How does an antibody grip a surface made mostly of strands, where positive and negative charges lie beside exposed hydrophobic side chains? It has to cover the greasy patches while finding partners for the polar groups it buries, including the backbone along strand edges. That is the problem posed by this site on an HTH LytTR-type domain-containing protein from Bacteroidota.

The target sequence: MTTDLALEYIRGRACELCYGKEYTIRFRHFVLQPHESRMIDGHNQFFILVEPYCLIRVESATAIFDLSEDKANELEYEHRGTIVLLNQSVFLNHARFIQVIPKICTPCP

The starting antibody Fv: VH: EVKLVESGGGLVKPGGSLKLSCTASGITLSKYYMSWVRQIPEKRLEWVASISRDGYAYYPDSVKGRFTISRDNVRNILYLQMSSLRSEDTALYYCARDMTLDYWGQGTLVTVSS VL: DIVMTQAAFSNPVTLGTSASISCRSTKSLMDSDGDSYLYWYLQKPGQSPQLLIYQASNRFSGVPDRFSSSGSGTDFTLRISRVEAEDVGVYYCAQQYRLPLTFGGGTKLEIK

The predicted pose of the binder on its target:
């Protein structure tokens, strides 16, 4: 998902999740060594994968993103709960997200 | 209330096999990563396996190839199949919720001895 | 693998006073945005471990506010203000920065 599309998606999604306009966004950038697995705590918030690199697998309680098999069947960008990043390559790699953190649950008007 | 209960521990000879079970209530296991952690008697904790919601498994090198984590979503049971057991695998084995390990069972003892 | 190091015993403390427990890692647990992936667990006598602190500074649900944690990168401290008898047990730090997940050796809290 491109960054601009992700920002538009977040505004609508925040309303659906009862975040209203009481949320914070953070741009996150993870650097992964070859074959490194990293963990991210996505409980009570969500992460949107943006500008994805090849050979990055992202798995969470709610979704999977994996391009390594040349099949686009697992192209989910929104991740919640425990998130595991895996660099499937032999090179240094990257994963970029927009993190969305609620402050208070408020209904949309 | 979340409740995790392990079973299947016992005495096994080196090279033997054993299958541990973790029965869950108060949660639906298929919604979470689930983990096994062992405690070497009077000493340290060691993570031994985790399984994702979709069945992807993670292991440390110490047990990779010998242990298999799995789950039965219908019966709400987590499993740990242990093979090629060694004396250093002697420990109290806990199941724990998620990879954050936020809820733990009471443990089941595995003793590997000649 | 990231090695987590703790002293086996804390200095004994008087009830109602403060205690501090240290933990060190062989690699920085801080990501590029300043979050540290350090967790604290308490194992009370005869019980299984329970989560106290996640991501270095956040108290888990139901944990009293007299528990706090500070530090960053490689050096972390759990502080217990106004120690109570129920705080007796072994405190473990753990890293969840990368796999394999690893724990410290535990620090036993003793009361005078």
């Amino acid at each position: 998902m491109t960054t601009d599309l992700a920002l538009e998606y977040i505004r609508g999604r925040a309303c659906e999740l009862c975040y209203g306009k009481e949320y914070t966004i953070r741009f996150r950038h993870f650097v992964l060594q070859p074959h490194e697995s990293r963990m991210i705590d996505g409980h009570n918030q969500f992460f949107i994968l943006v500008e994805p690199y090849c050979l990055i697998r992202v798995e969470s309680a709610t979704a999977i993103f994996d391009l390594s098999e040349d099949k686009a069947n697992e192209l989910e960008y929104e991740h919640r709960g425990t998130i595991v990043l895996l660099n499937q390559s032999v090179f240094l790699n990257h994963a970029r997200f927009i993190q969305v953190i609620p402050k208070i649950c408020t209904p949309c008007p | 209330e979340v409740k995790l209960v392990e079973s299947g521990g016992g005495l096994v000879k080196p090279g033997g096999s054993l299958k541990l079970s973790c029965t869950a209530s108060g949660i639906t296991l298929s919604k979470y990563y689930m983990s096994w952690v062992r405690q070497i008697p009077e000493k340290r904790l060691e993570w031994v396996a985790s399984i994702s919601r979709d069945g992807y498994a993670y292991y440390p090198d110490s047990v990779k190839g010998r242990f298999t984590i799995s789950r039965d979503n219908v019966r709400n049971i987590l499993y740990l199949q242990m093979s090629s057991l060694r004396s250093e695998d002697t420990a109290l084995y806990y199941c724990a919720r998620d990879m954050t390990l936020d809820y733990w069972g009471q443990g089941t003892l595995v003793t590997v001895s000649s | 693998d990231i090695v987590m190091t703790q002293a086996a015993f804390s200095n004994p403390v008087t009830l109602g006073t403060s205690a501090s427990i240290s933990c060190r890692s062989t690699k920085s647990l801080m990501d590029s945005d300043g979050d540290s992936y350090l967790y604290w667990y308490l194992q009370k006598p005869g019980q299984s471990p329970q989560l106290l602190i996640y991501q270095a500074s956040n108290r888990f649900s139901g944990v009293p506010d007299r528990f706090s944690s500070s530090g960053s990168g490689t050096d972390f401290t759990l502080r217990i203000s106004r120690v109570e008898a129920e705080d007796v047990g072994v405190y473990y730090c753990a890293q969840q920065y990368r796999l394999p997940l690893t724990f410290g050796g535990g620090t036993k809290l003793e009361i005078k």

The structures and all effects on binding are computed predictions, with nothing measured. Numbering runs sequentially along each chain. Antibody residues are marked heavy or light, and all others belong to the target. Each variant is built on and compared with the incumbent, the best design so far.

Light L99, in CDR-L3, rests against S37 and shares a backbone hydrogen bond with it. After light L99V, does the antibody bind the target more or less avidly?

Result: Less avidly, the model suggests. The variant has no reliable pose, so its contacts cannot be read. Valine is shorter and branches closer to the backbone, which may suit the approach to this strand poorly.

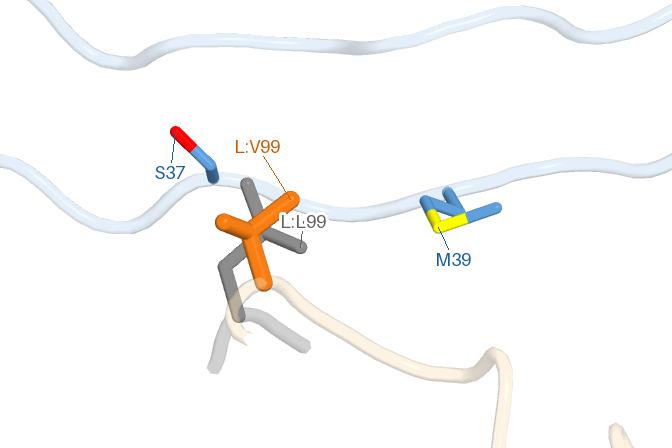
Light L99V near S37 and M39, with the old side chain gray, the new one orange and target residues blue. Here and below, any dashes link polar atoms that lie close in one sampled model; only those that persist from model to model count as bonds in the text.

Light L101, in the same loop, lies against M39. Does light L101F hurt binding?

Result: Yes, predicted binding suffers badly, and the model cannot place the antibody with confidence. Phenylalanine keeps the hydrophobic character, so the likely trouble is fitting a larger, rigid ring beside the methionine.

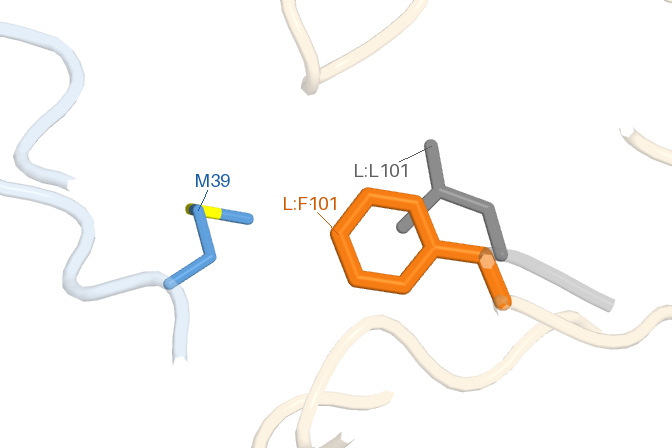
Light L101F beside target M39.

Light D31, in CDR-L1, forms a salt bridge with R28. Is light D31Y harmful or helpful to the complex?

Result: Very harmful, by prediction, and again no dependable pose emerges. Tyrosine removes the charge that complements the arginine and adds considerable bulk. Either could be responsible, and the starting design stays the incumbent.

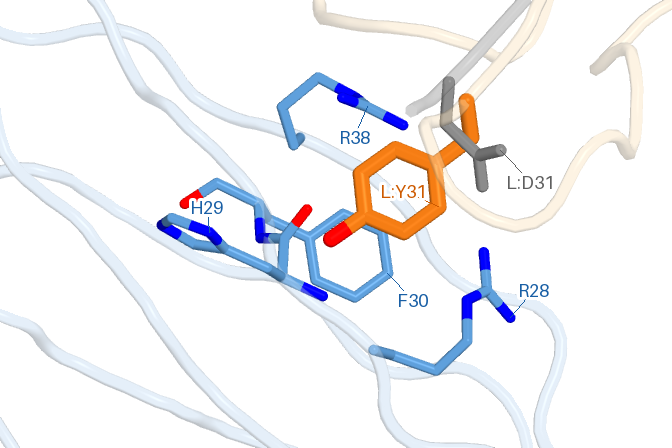
Light D31Y laid onto the earlier design's pose, with R28, H29, F30 and R38.

Heavy T100, in CDR-H3, only grazes H43 and T82. After heavy T100I, is binding more or less avid?

Result: More avid in the model, and this variant becomes the incumbent. The isoleucine settles against H43. It keeps threonine's branched shape but is longer and nonpolar, which probably lets it cover a histidine ring that was almost out of reach.

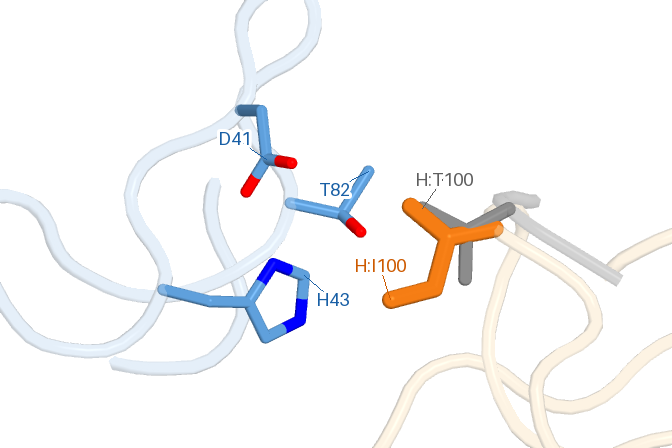
Heavy T100I with D41, H43 and T82.

Heavy Y58, in CDR-H2, hydrogen-bonds to E59 and touches V84 in the incumbent. Does heavy Y58H hurt binding?

Result: No, it is predicted to help, and the substitution is carried forward. Histidine gives up V84 but keeps a bond to E59. Around it, heavy Y33 moves its hydrogen bond from the backbone of E59 to the side chain, heavy Y56 gains contact with E59 and I64, and heavy S52 lets go of E59. The smaller ring may allow its neighbours a better arrangement around the glutamate.

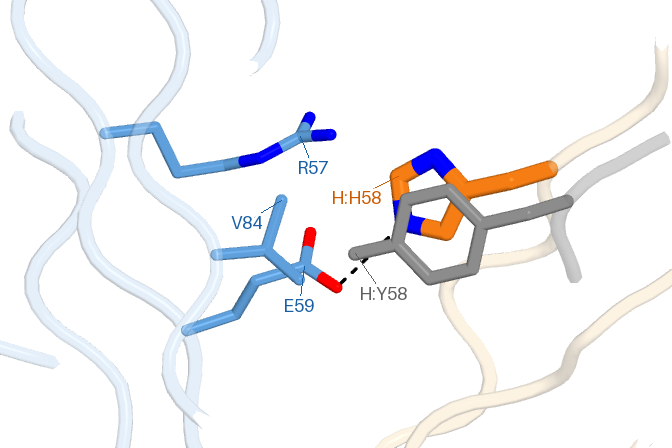
Heavy Y58H with R57, E59 and V84.

Heavy M99, in CDR-H3, leans on both M39 and T82. Is heavy M99A harmful or helpful?

Result: The prediction is strongly harmful, so methionine stays. Alanine still touches T82 but no longer reaches M39. Heavy Y33 also loses its hydrogen bond to E59 and its contact with S60, and a new bond from heavy R53 to the A61 backbone does not compensate. The long, flexible side chain probably fills space between the molecules and steadies nearby contacts.

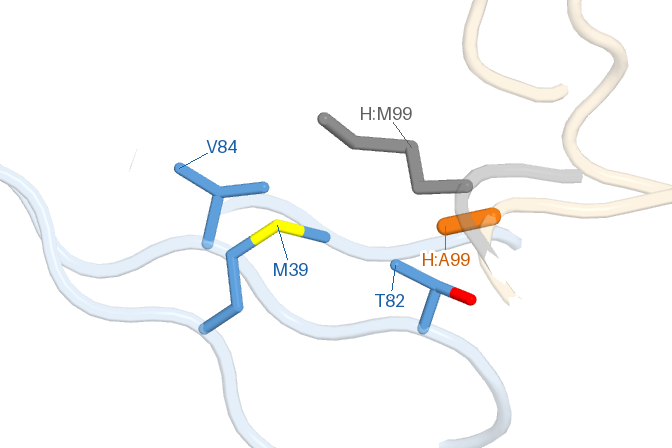
Heavy M99A with M39, T82 and V84.

Light Y97, in CDR-L3, lies along R38 and uses its backbone to hydrogen-bond with R38 and M39. After light Y97Q, does the antibody bind more or less avidly?

Result: Less avidly, as modelled. Glutamine keeps the R38 contact and the backbone pairing with M39, but the hydrogen bond to R38 goes. Light R98 now sits near the like charge of R38, while heavy I100 loses H43 and light L99 its backbone pairing with S37. An aromatic face may hold the arginine in place better than a flexible amide does.

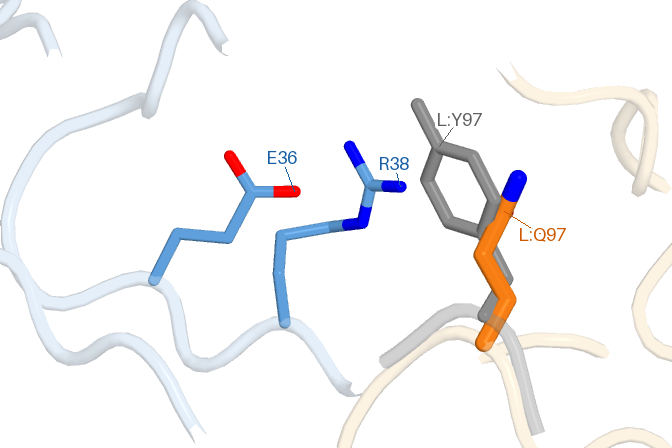
Light Y97Q with E36 and R38.

Heavy S52, in CDR-H2, now makes only faint contact with E59. Does heavy S52N hurt binding?

Result: No, computed binding improves, giving a new incumbent. The asparagine hydrogen-bonds to the S60 backbone and rests against A61. Heavy R53 gains a backbone pairing with A61, and heavy Y56 trades a bond to D66 for one to E74. The longer amide seems to reach backbone that serine cannot, outweighing losses such as heavy Y33's contact with V84. Light L99's backbone pairing with S37 also disappears, so that bond appears dispensable.

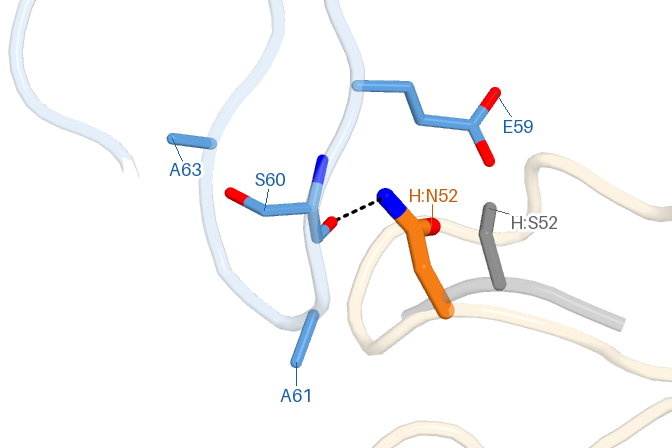
Heavy S52N with E59, S60, A61 and A63.

Heavy D54, further along CDR-H2, just brushes T62. Is heavy D54L harmful or helpful?

Result: Neither; it is predicted to be roughly neutral and is not kept. Leucine spreads over T62, A63 and I64, but heavy R53 loses its hydrogen bond to the T62 backbone. The gain and the loss may cancel, so touching more of the target is not necessarily an improvement.

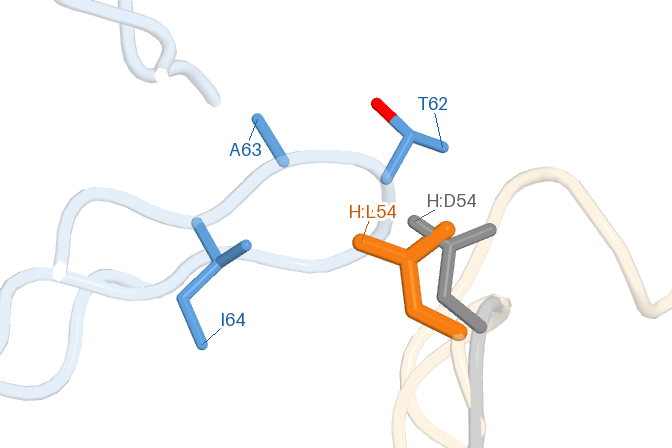
Heavy D54L with T62, A63 and I64.

Heavy K31, in CDR-H1, sits at the fringe of A61 and T62. After heavy K31E, is binding more or less avid?

Result: Apparently neither; modelled binding looks unchanged, and lysine stays. Glutamate is just as loosely engaged with those two residues. Both are uncharged, which probably explains why reversing the charge matters so little.

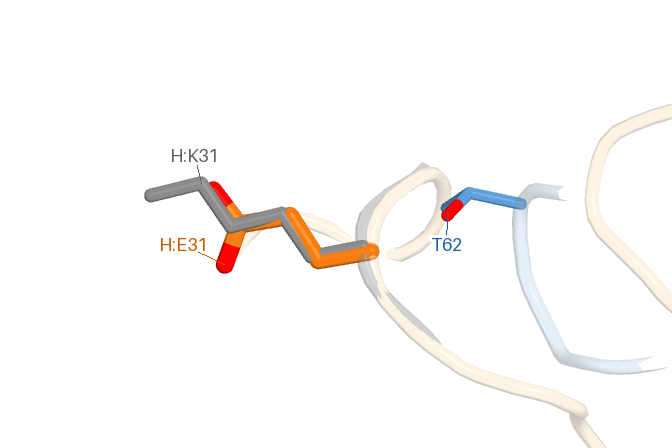
Heavy K31E near target T62.

Heavy Y56, in CDR-H2, covers R57, E59 and I64 and hydrogen-bonds to E74. Does heavy Y56S hurt binding?

Result: Yes, it weakens predicted binding. Serine finds a hydrogen bond to R57 but surrenders the ring's broad contact and the link to E74. Contacts around A61 reshuffle too, with heavy Y33 and heavy N52 both losing touch with it. A small hydroxyl side chain seems unable to replace one that spans several strands.

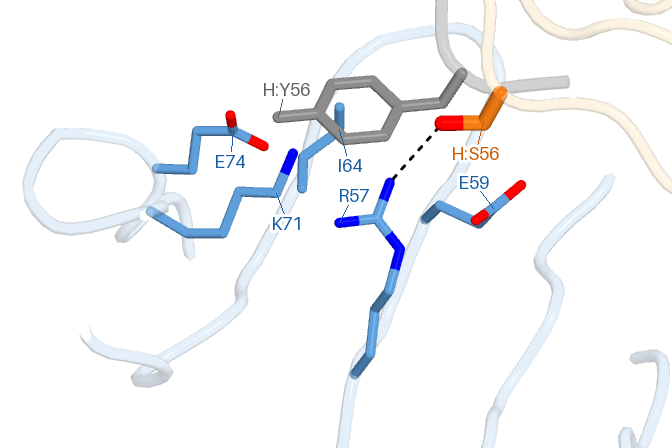
Heavy Y56S with R57, E59, I64, K71 and E74.

Heavy Y33, in CDR-H1, hydrogen-bonds to E59 and lies across E59, S60, A61 and T82. Is heavy Y33V harmful or helpful?

Result: Severely harmful in the computed complex. Valine retains only A61. Heavy N52 loses its hold on S60 and A61, and heavy R53 its backbone pairing with A61. The tyrosine appears both to grip the target itself and to support the placement of CDR-H2.

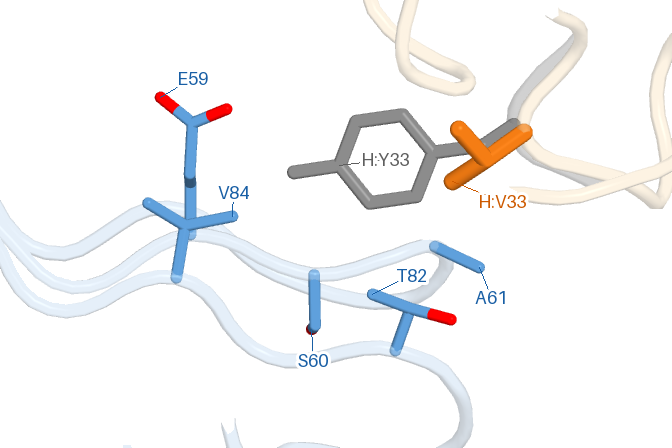
Heavy Y33V with E59, S60, A61, T82 and V84.

Light D33, in CDR-L1, forms salt bridges with R26 and R28 and rests against the latter. After light D33E, does the antibody bind more or less avidly?

Result: Neither, it seems; predicted binding is about the same, and aspartate is retained. Glutamate still touches R28 but makes neither salt bridge. Keeping a negative charge near the arginines may be enough here, even without exact pairing.

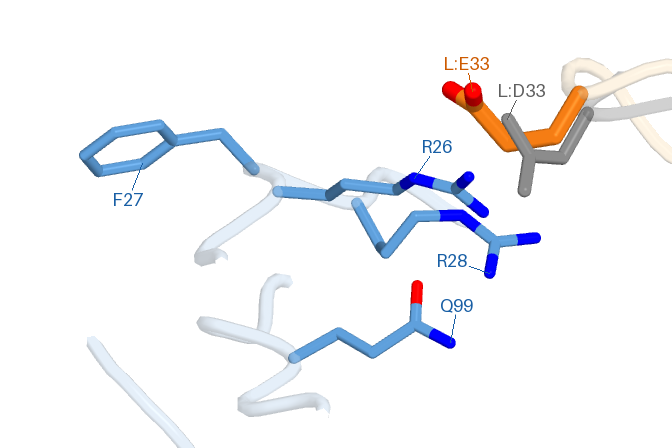
Light D33E with R26, F27, R28 and Q99.

Light Y37, also in CDR-L1, contacts I40 and D41 and hydrogen-bonds to the D41 backbone. Does light Y37N hurt binding?

Result: No, the prediction is essentially unchanged, and the incumbent stands. Asparagine loses those interactions and merely skims R38 and M39, while heavy H58 loses its packing against E59. The contacts do not explain why this costs so little.

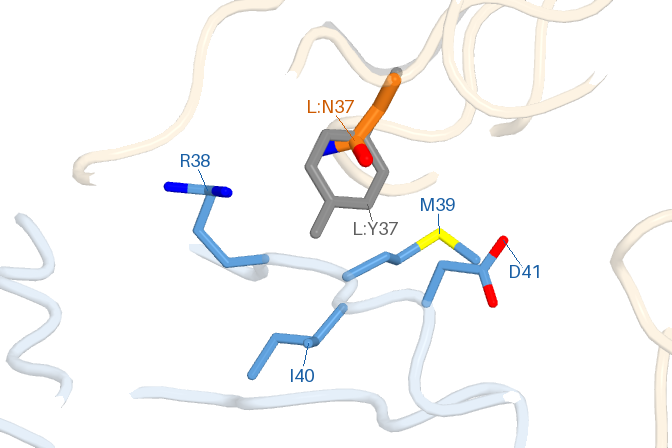
Light Y37N with R38, M39, I40 and D41.

Heavy D98, in CDR-H3, hydrogen-bonds to H43 and T82. Is heavy D98H harmful or helpful?

Result: It is predicted to be very harmful, leaving no trustworthy pose. A compact carboxylate can accept hydrogen bonds from both partners. Histidine is bulkier and lacks the negative charge, and probably cannot reproduce that arrangement.

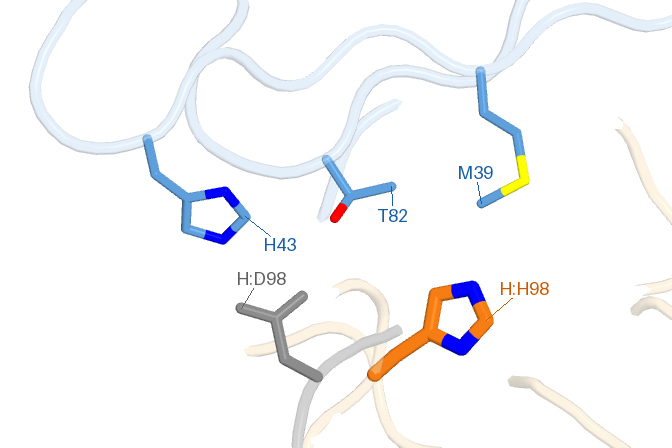
Heavy D98H laid onto the earlier design's pose, with M39, H43 and T82.

The best design overall carries heavy S52N/Y58H/T100I. Its modelled interface is confident, and it is predicted to bind far better than the start.

Its sequence: VH: EVKLVESGGGLVKPGGSLKLSCTASGITLSKYYMSWVRQIPEKRLEWVASINRDGYAHYPDSVKGRFTISRDNVRNILYLQMSSLRSEDTALYYCARDMILDYWGQGTLVTVSS VL: DIVMTQAAFSNPVTLGTSASISCRSTKSLMDSDGDSYLYWYLQKPGQSPQLLIYQASNRFSGVPDRFSSSGSGTDFTLRISRVEAEDVGVYYCAQQYRLPLTFGGGTKLEIK

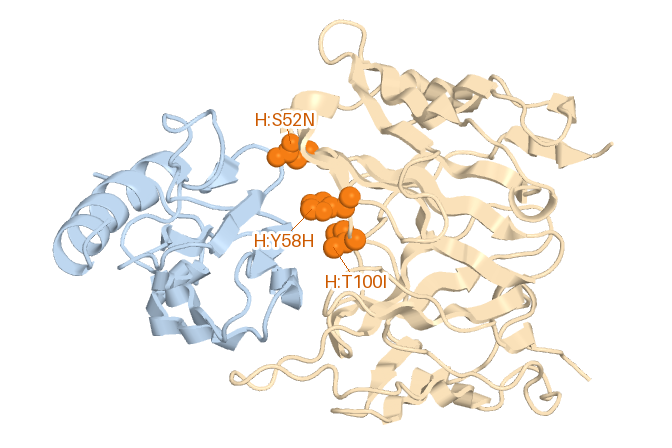
The final complex, with the target pale blue, the antibody pale orange and side chains that differ from the start as orange spheres.

What, then, does this target want from a binder? Around E59 and the backbone that follows it, the predictions favor aromatic cover combined with well-placed hydrogen bonding: tyrosines at heavy 33 and 56, asparagine at heavy 52 and histidine at heavy 58. Around M39, H43 and T82, they favor a long hydrophobic side chain at heavy 99, isoleucine at heavy 100 and a small acid at heavy 98. On the light chain, they favor leucines at 99 and 101 beside S37 and M39, tyrosine at 97 against R38, and aspartate at 31 facing R28.

The computed outcomes argue against shrinking heavy Y33, Y56 or M99, swapping light L99 for valine or light Y97 for glutamine, and putting rings at light 31, light 101 or heavy 98. Heavy 31 and 54 and light 33 and 37 each tolerate the one substitution tried, but none offers a predicted gain.